Binder variants against a Bacillaceae MerR family transcriptional regulator

The starting design is an 81-residue, three-helix minibinder that lays its second helix against a helical surface of the target, a MerR family transcriptional regulator from Bacillaceae.

Target sequence: MTYSMKQITEMTGVPASALRYYEKESILPFVERNDKVIRVYDDVNVEWIYFIRALRETDMPIREIKEYVALYMEGDATKEERRKLLLQHEQNVEAKLSSQFEYLKRIKKKLVSYGEIEKNLQ

Starting design: STAELFRRAERLAERLASGALRVPGFSEDEQLRAALVIKFAVFKAVLRAPDDPEEAERIVEEVARRYLTPEQIERIEEAAR

The two are predicted to dock like this:
Amino acid sequence: MTYSMKQITEMTGVPASALRYYEKESILPFVERNDKVIRVYDDVNVEWIYFIRALRETDMPIREIKEYVALYMEGDATKEERRKLLLQHEQNVEAKLSSQFEYLKRIKKKLVSYGEIEKNLQ
Amino acid sequence: STAELFRRAERLAERLASGALRVPGFSEDEQLRAALVIKFAVFKAVLRAPDDPEEAERIVEEVARRYLTPEQIERIEEAAR
């Protein structure tokens, strides 16, 4: 299947400006254009977009995402290095799971003190 | 597809966190914890099995069982039906 940029933004929640930025910075690879030089995305692009979004939403720095993509483009020789990079990030995210729960509890408790959320923090 | 699995799981997490879905017997803290566990499960599945729906589902189940009780998982699934 192929998708327009508008369909991608609606499907993934990633703004058009972010998609353009990711392509410009060589974070989102393999974006094609049709005869009118308009971007056309396929299912491989969709997988990459969700992957990049997952990394960004879990606070991987842009420079590290660029590093991963650059290694990917070099081919199978970098497979182990790419795996180690993602594993380290995954471990960091998992270690923060309890902390993120604690942050949410604190934010909701603060909102209750301003009268905005009652009893939900109990 | 894996994309559909991920979208459904993300919507479930969002509904639990916002309270749009109320799981009988869950406190608000339990709903927030469940939402965070589901978000992490999706994140891990996206990283490890972006194009394999069976493996993605196995990963989501593995994370859920690590951080939630079987009773909690069952109640979430029933509420989401």

Helix 2 makes most of the contacts, reaching from target F51 and A54 to F101 and L104, while helices 1 and 3 add salt bridges and further packing. All structures and binding outcomes here are computed rather than measured. Each variant edits the baseline, the best binder so far.

1. L36→A shortens a helix 2 leucine that rests against target F101 and L104. Would it be worth keeping for binding? Prediction: Not especially; modelled binding barely changes, and the baseline stays. Alanine still meets F101 but loses L104, while binder D29 gains a salt bridge to target K108, which may offset the loss.

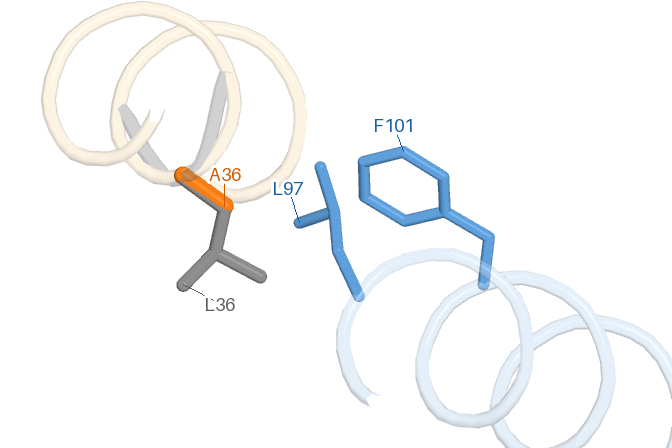
L36→A near target L97 and F101, with the old binder laid onto the new pose, the old side chain gray, the new orange and target residues blue. Dashes in these pictures mark polar contacts in a single prediction; some don't hold up in repeat predictions, and the text doesn't count them.

2. D51→G removes a loop aspartate lying close to target E47. Which is predicted to bind more tightly, variant or baseline? Prediction: The variant, which becomes the baseline. Glycine only grazes E47, so the gain probably comes from removing repulsion between two negative charges.

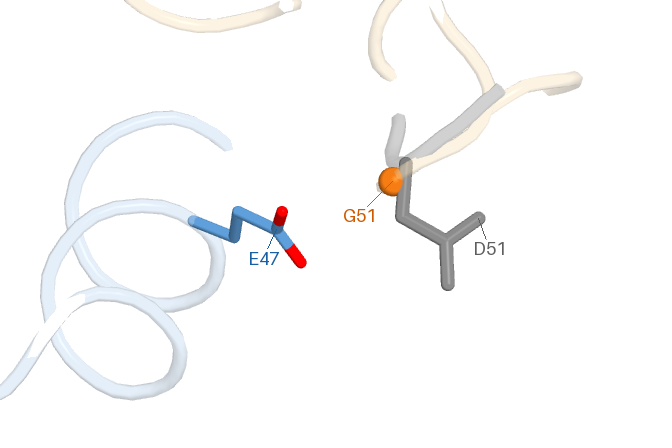
D51→G beside target E47.

3. R48→L/R66→P replaces arginines in helices 2 and 3 that form salt bridges with target E90 and E94, respectively. Is the expected binding stronger or weaker than the baseline's? Prediction: Far weaker, and both edits are dropped. No reliable bound arrangement emerges. Both charges are gone and proline may disrupt helix 3, but these effects cannot be separated here.

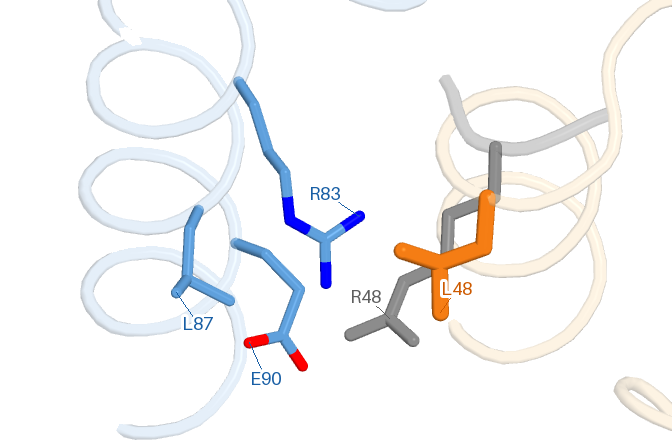
R48→L with target R83, L87 and E90.

4. L5→D places an acid at a helix 1 position with no lasting target contact. Would it be worth adopting? Prediction: No, computed binding declines. Aspartate makes no lasting contact either, and a new hydrogen bond from binder R7 to the target M11 backbone does not explain the decline. Aspartate favors helices less than leucine does, so it may unsettle helix 1.

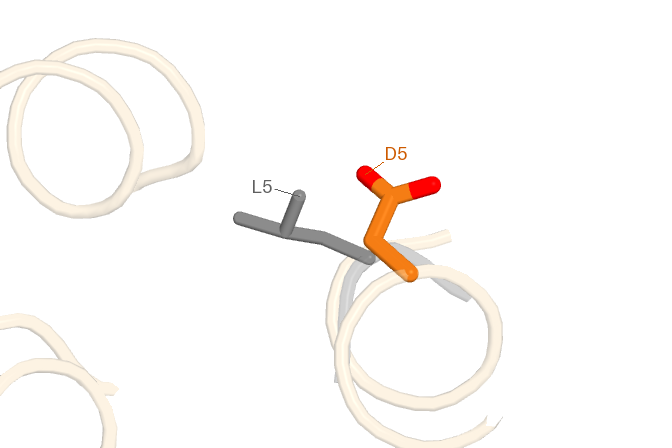
L5→D, with no target residue near enough to draw.

5. F43→T replaces a helix 2 ring nestled among target A54, T58, H89, E90 and V93. Does variant or baseline hold the target more tightly? Prediction: The baseline, by a wide computed margin. The variant cannot be placed with confidence. Small, polar threonine probably cannot fill a pocket that closely matches the flat, nonpolar ring.

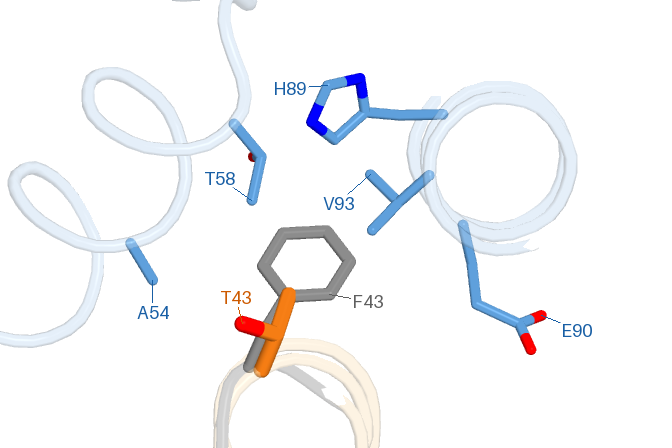
F43→T among target A54, T58, H89, E90 and V93.

6. V46→I/L47→Y enlarges two helix 2 residues: the valine touches target F51 and A54, the leucine target F51, L55 and L86. Is this a stronger or weaker predicted binder than the baseline? Prediction: A much weaker one, and the pair is set aside. Its position on the target is uncertain. Tyrosine may be too bulky or polar for the leucine's hydrophobic niche, though neither edit is tested alone.

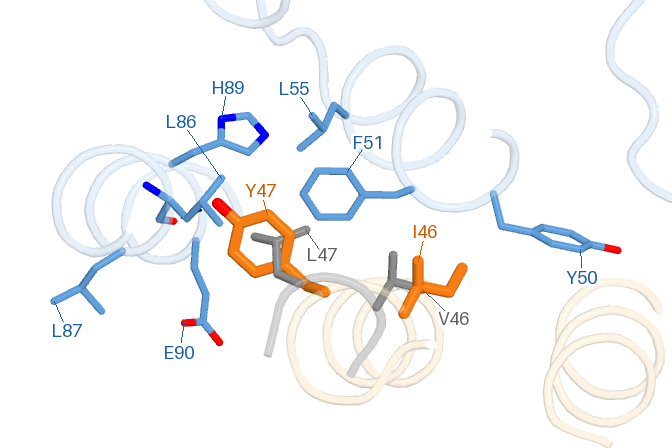
V46→I/L47→Y with target Y50, F51, L55, L86 and their neighbors.

7. F6→Y adds a hydroxyl to a helix 1 ring that has no consistent hold on the target. Is it worth keeping? Prediction: Yes, modelled binding improves, making this the baseline. Tyrosine packs against target Y50, as binder V46 now does, and binder T2 and the G51 backbone hydrogen-bond to target E47. The more polar ring seems to help this edge of the interface settle.

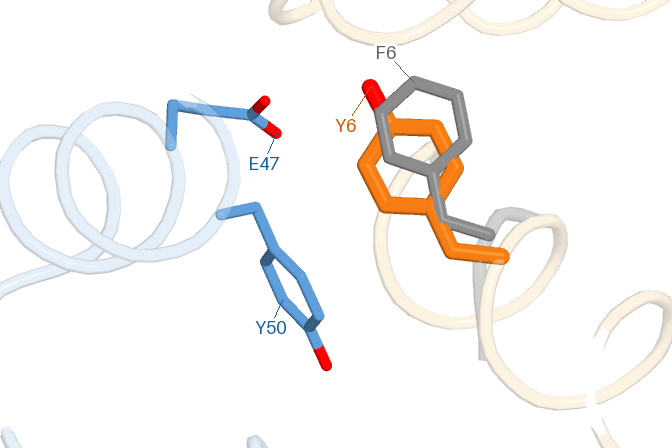
F6→Y beside target E47 and Y50.

8. Y67→N replaces a helix 3 tyrosine that hydrogen-bonds to target E94 and lies against E94, L97 and F101. Which should bind more tightly, variant or baseline? Prediction: The baseline, whose computed advantage is large. Asparagine keeps no steady contact, and binder V37 loses target F101. The short amide apparently lacks both the reach and the packing surface of tyrosine.

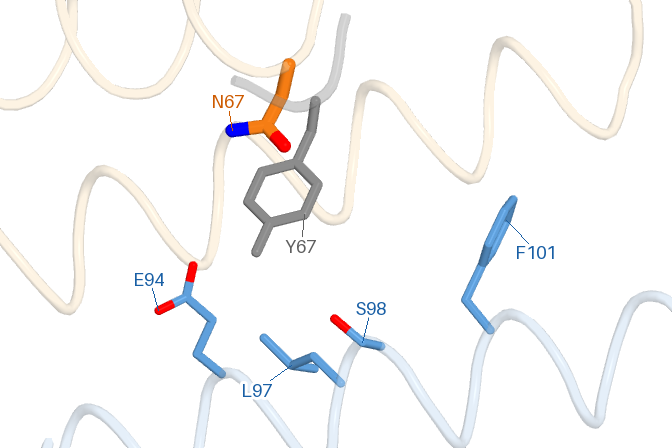
Y67→N with target E94, L97, S98 and F101.

9. D29→E/V46→I adds a carbon to two helix 2 residues: the aspartate brushes target L104 and K108, and the valine meets target Y50, F51 and A54. Is predicted binding stronger or weaker than the baseline's? Prediction: Stronger, and both edits carry forward. Glutamate packs against L104 and K108, and isoleucine retains valine's partners. Binder Y6 gains a hydrogen bond to target E47 and binder K44 a salt bridge to target E90, while binder L47 loses target L55. Longer reach and fuller packing may each help. Isoleucine's presence here also points to L47→Y as the likelier problem in variant 6.

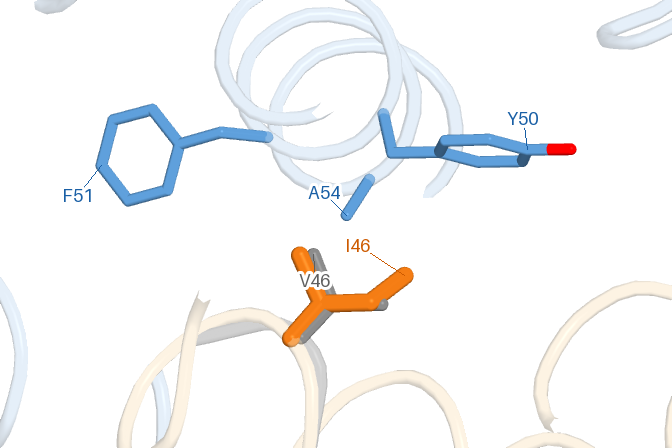
V46→I against target Y50, F51 and A54.

10. R33→G/F43→I changes a helix 2 arginine lying on target F101 and the ring held by target A54, T58, H89, E90 and V93. Which is expected to bind more tightly, variant or baseline? Prediction: The baseline, by far. No dependable pose is found. Branched isoleucine may fit the ring's pocket poorly, and glycine may loosen the helix; either could contribute.

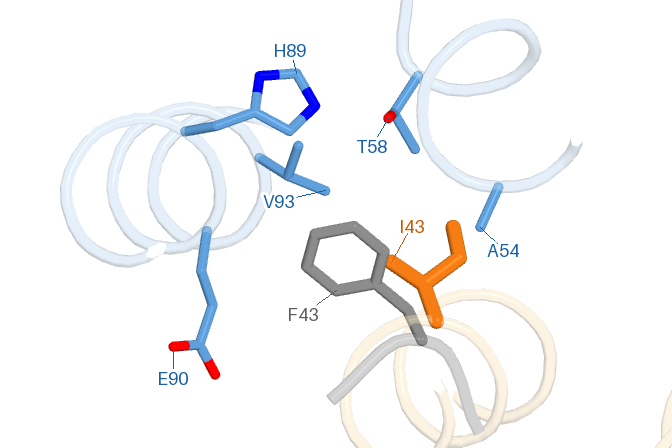
F43→I with target A54, T58, H89, E90 and V93.

11. R33→W swaps that same arginine, resting on target F101, for a large aromatic. Would it be worth adopting? Prediction: Not especially; computed binding is about level, so arginine stays. Tryptophan reaches target L97 and F101, and binder L32 gains target F101 and K105. However, binder E29 trades target L104 and K108 for K105, and binder V37 loses F101. Packing seems redistributed with no net benefit.

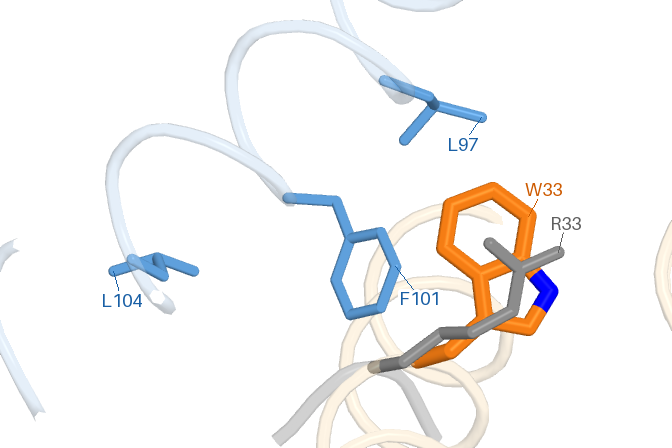
R33→W near target L97, F101 and L104.

12. F43→Y adds a hydroxyl to the ring surrounded by target A54, T58, H89, E90 and V93. Is the variant a stronger or weaker predicted binder than the baseline? Prediction: Far weaker, so phenylalanine stays. The complex has no trustworthy arrangement. The pocket probably lacks room for the hydroxyl, or a hydrogen-bond partner to repay its burial.

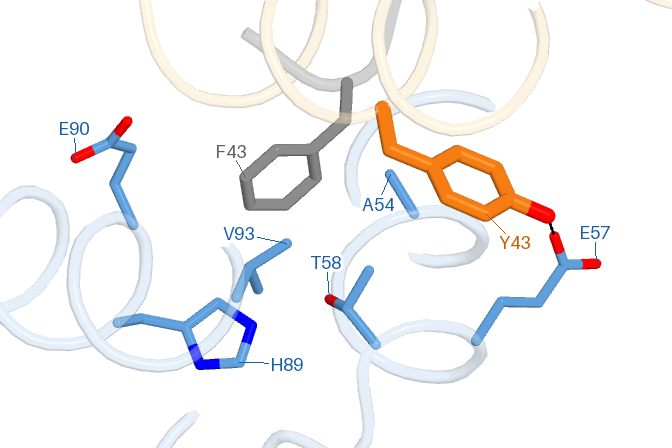
F43→Y among target A54, E57, T58, H89, E90 and V93.

13. Y67→R puts a positive charge where tyrosine hydrogen-bonds to target E94 and packs against it, L97 and F101. Is it worth keeping? Prediction: No, modelled binding declines. Arginine forms a salt bridge with E94 and binder L36 picks up L97, but binder K44 loses its bridge to target E90. Charge pairing apparently cannot replace the ring's hydrophobic packing.

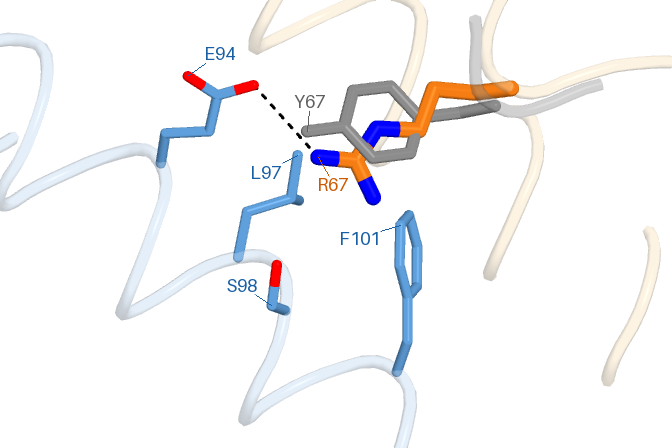
Y67→R with target E94, L97, S98 and F101.

14. R7→V/L36→Q alters a helix 1 arginine that skims target M11 and Y50, and the leucine touching target Q100, F101 and L104. Does variant or baseline have the tighter predicted binding? Prediction: The baseline does. Valine remains peripheral, while glutamine hydrogen-bonds to Q100 and keeps F101 but loses L104. Binder K44's bridge to target E90 also goes. An amide may suit this largely hydrophobic patch poorly, though R7→V could share the blame.

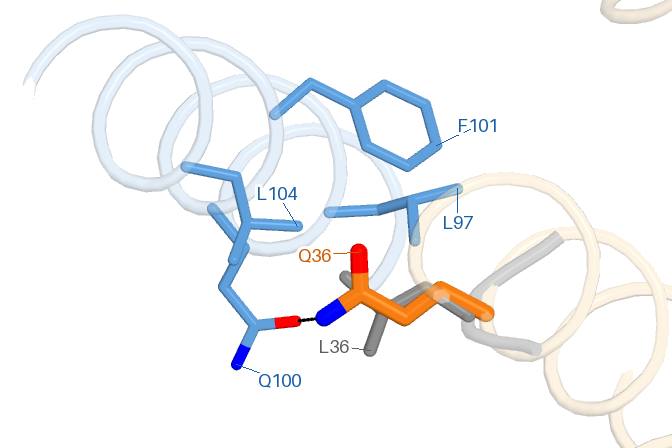
L36→Q near target L97, Q100, F101 and L104.

15. E28→M replaces a helix 2 glutamate that scarcely reaches target L111. Is expected binding stronger or weaker than the baseline's? Prediction: Neither; it is equivalent, and the baseline stands. Methionine finds no stable contact, suggesting that this position lies too far out for a hydrophobic side chain to help.

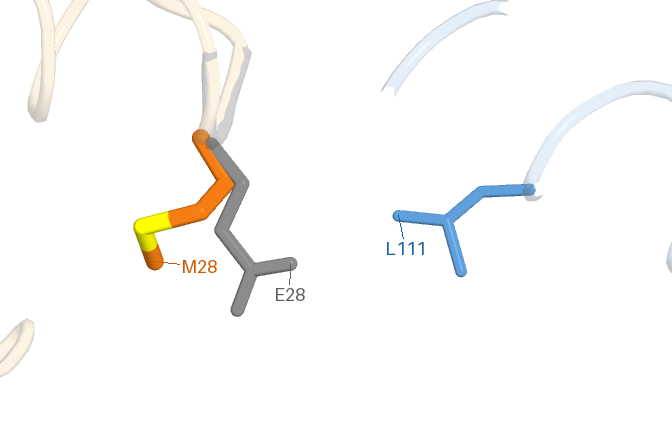
E28→M near target L111.

16. R66→E reverses the charge of the helix 3 arginine paired with target E94. Would it be worth adopting? Prediction: Not especially; computed binding hardly moves, and arginine stays. Glutamate sits near the like-charged E94, binder K44 loses its bridge to target E90, and binder L47 regains target L55. These bridges may contribute little, which suggests that variant 3 suffered more from the proline or from R48→L.

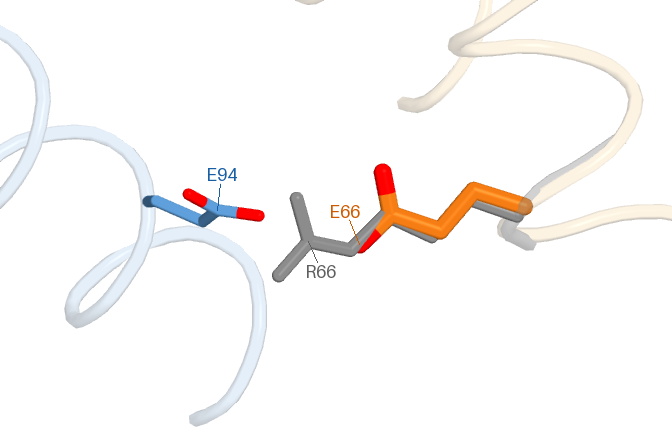
R66→E beside target E94.

17. V37→Y/F40→N edits two helix 2 residues: the valine contacts target F101, and the phenylalanine covers target V93, E94 and L97. Which is predicted to bind more tightly, variant or baseline? Prediction: The baseline, by a large margin. The variant has no convincing docked position. Asparagine may leave a hydrophobic patch uncovered and tyrosine may crowd F101, but their shares are unknown.

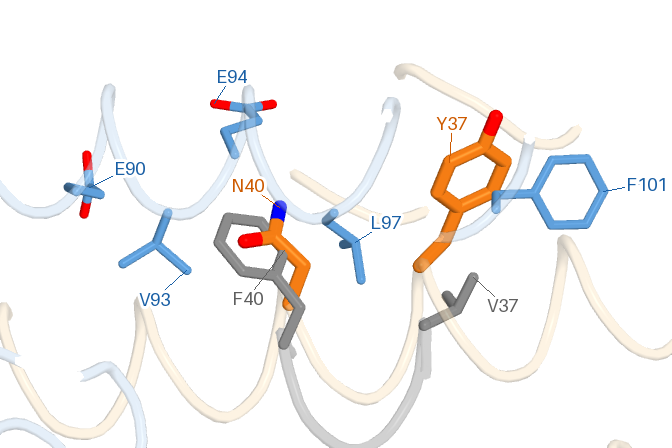
V37→Y/F40→N with target E90, V93, E94, L97 and F101.

18. S27→Q lengthens a loop serine in glancing contact with target K108. Is this a stronger or weaker predicted binder than the baseline? Prediction: Neither; they look equivalent, and serine stays. Glutamine makes no persistent contact, probably because this loop position faces mostly solvent.

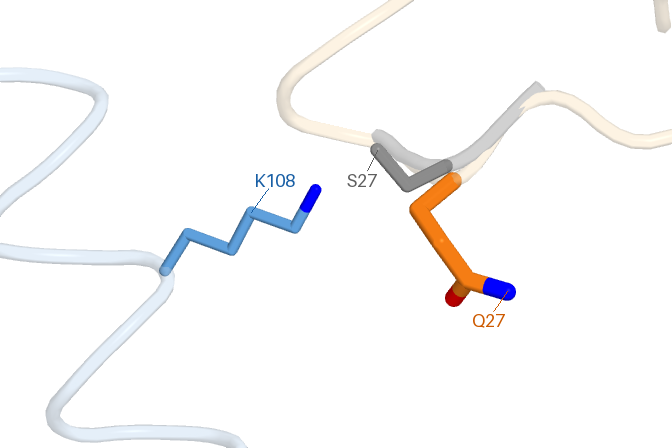
S27→Q near target K108.

The best design overall is variant 9, which carries F6→Y/D29→E/V46→I/D51→G. It has a confidently modelled interface and is predicted to bind far better than the start.

Final design: STAELYRRAERLAERLASGALRVPGFSEEEQLRAALVIKFAVFKAILRAPGDPEEAERIVEEVARRYLTPEQIERIEEAAR

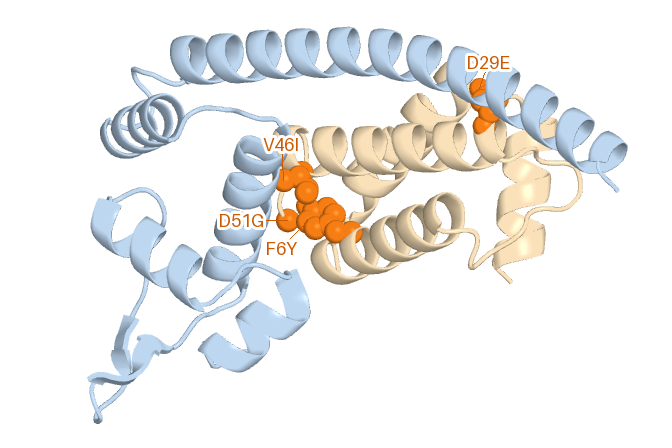
The whole final complex, with the target pale blue, the binder pale orange and side chains that differ from the start as orange spheres.

The predictions favor a binder built around aromatic packing. Binder position 43 calls for phenylalanine among target A54, T58, H89 and V93, and position 67 for tyrosine, which both bonds to target E94 and covers L97 and F101. Binder F40 and L47 also look worth preserving, although that evidence comes only from paired edits.

Around this core, the predictions favor binder Y6 against target Y50, glycine over aspartate at binder position 51 near target E47, and binder E29 and I46 taken together. Binder positions 27, 28, 33, 36 and 66 each tolerate a substitution without predicted gain. The changes to avoid are shrinking the core rings, adding a hydroxyl at position 43, trading ring packing for a salt bridge and, probably, putting residues that weaken helices within them, even away from the interface.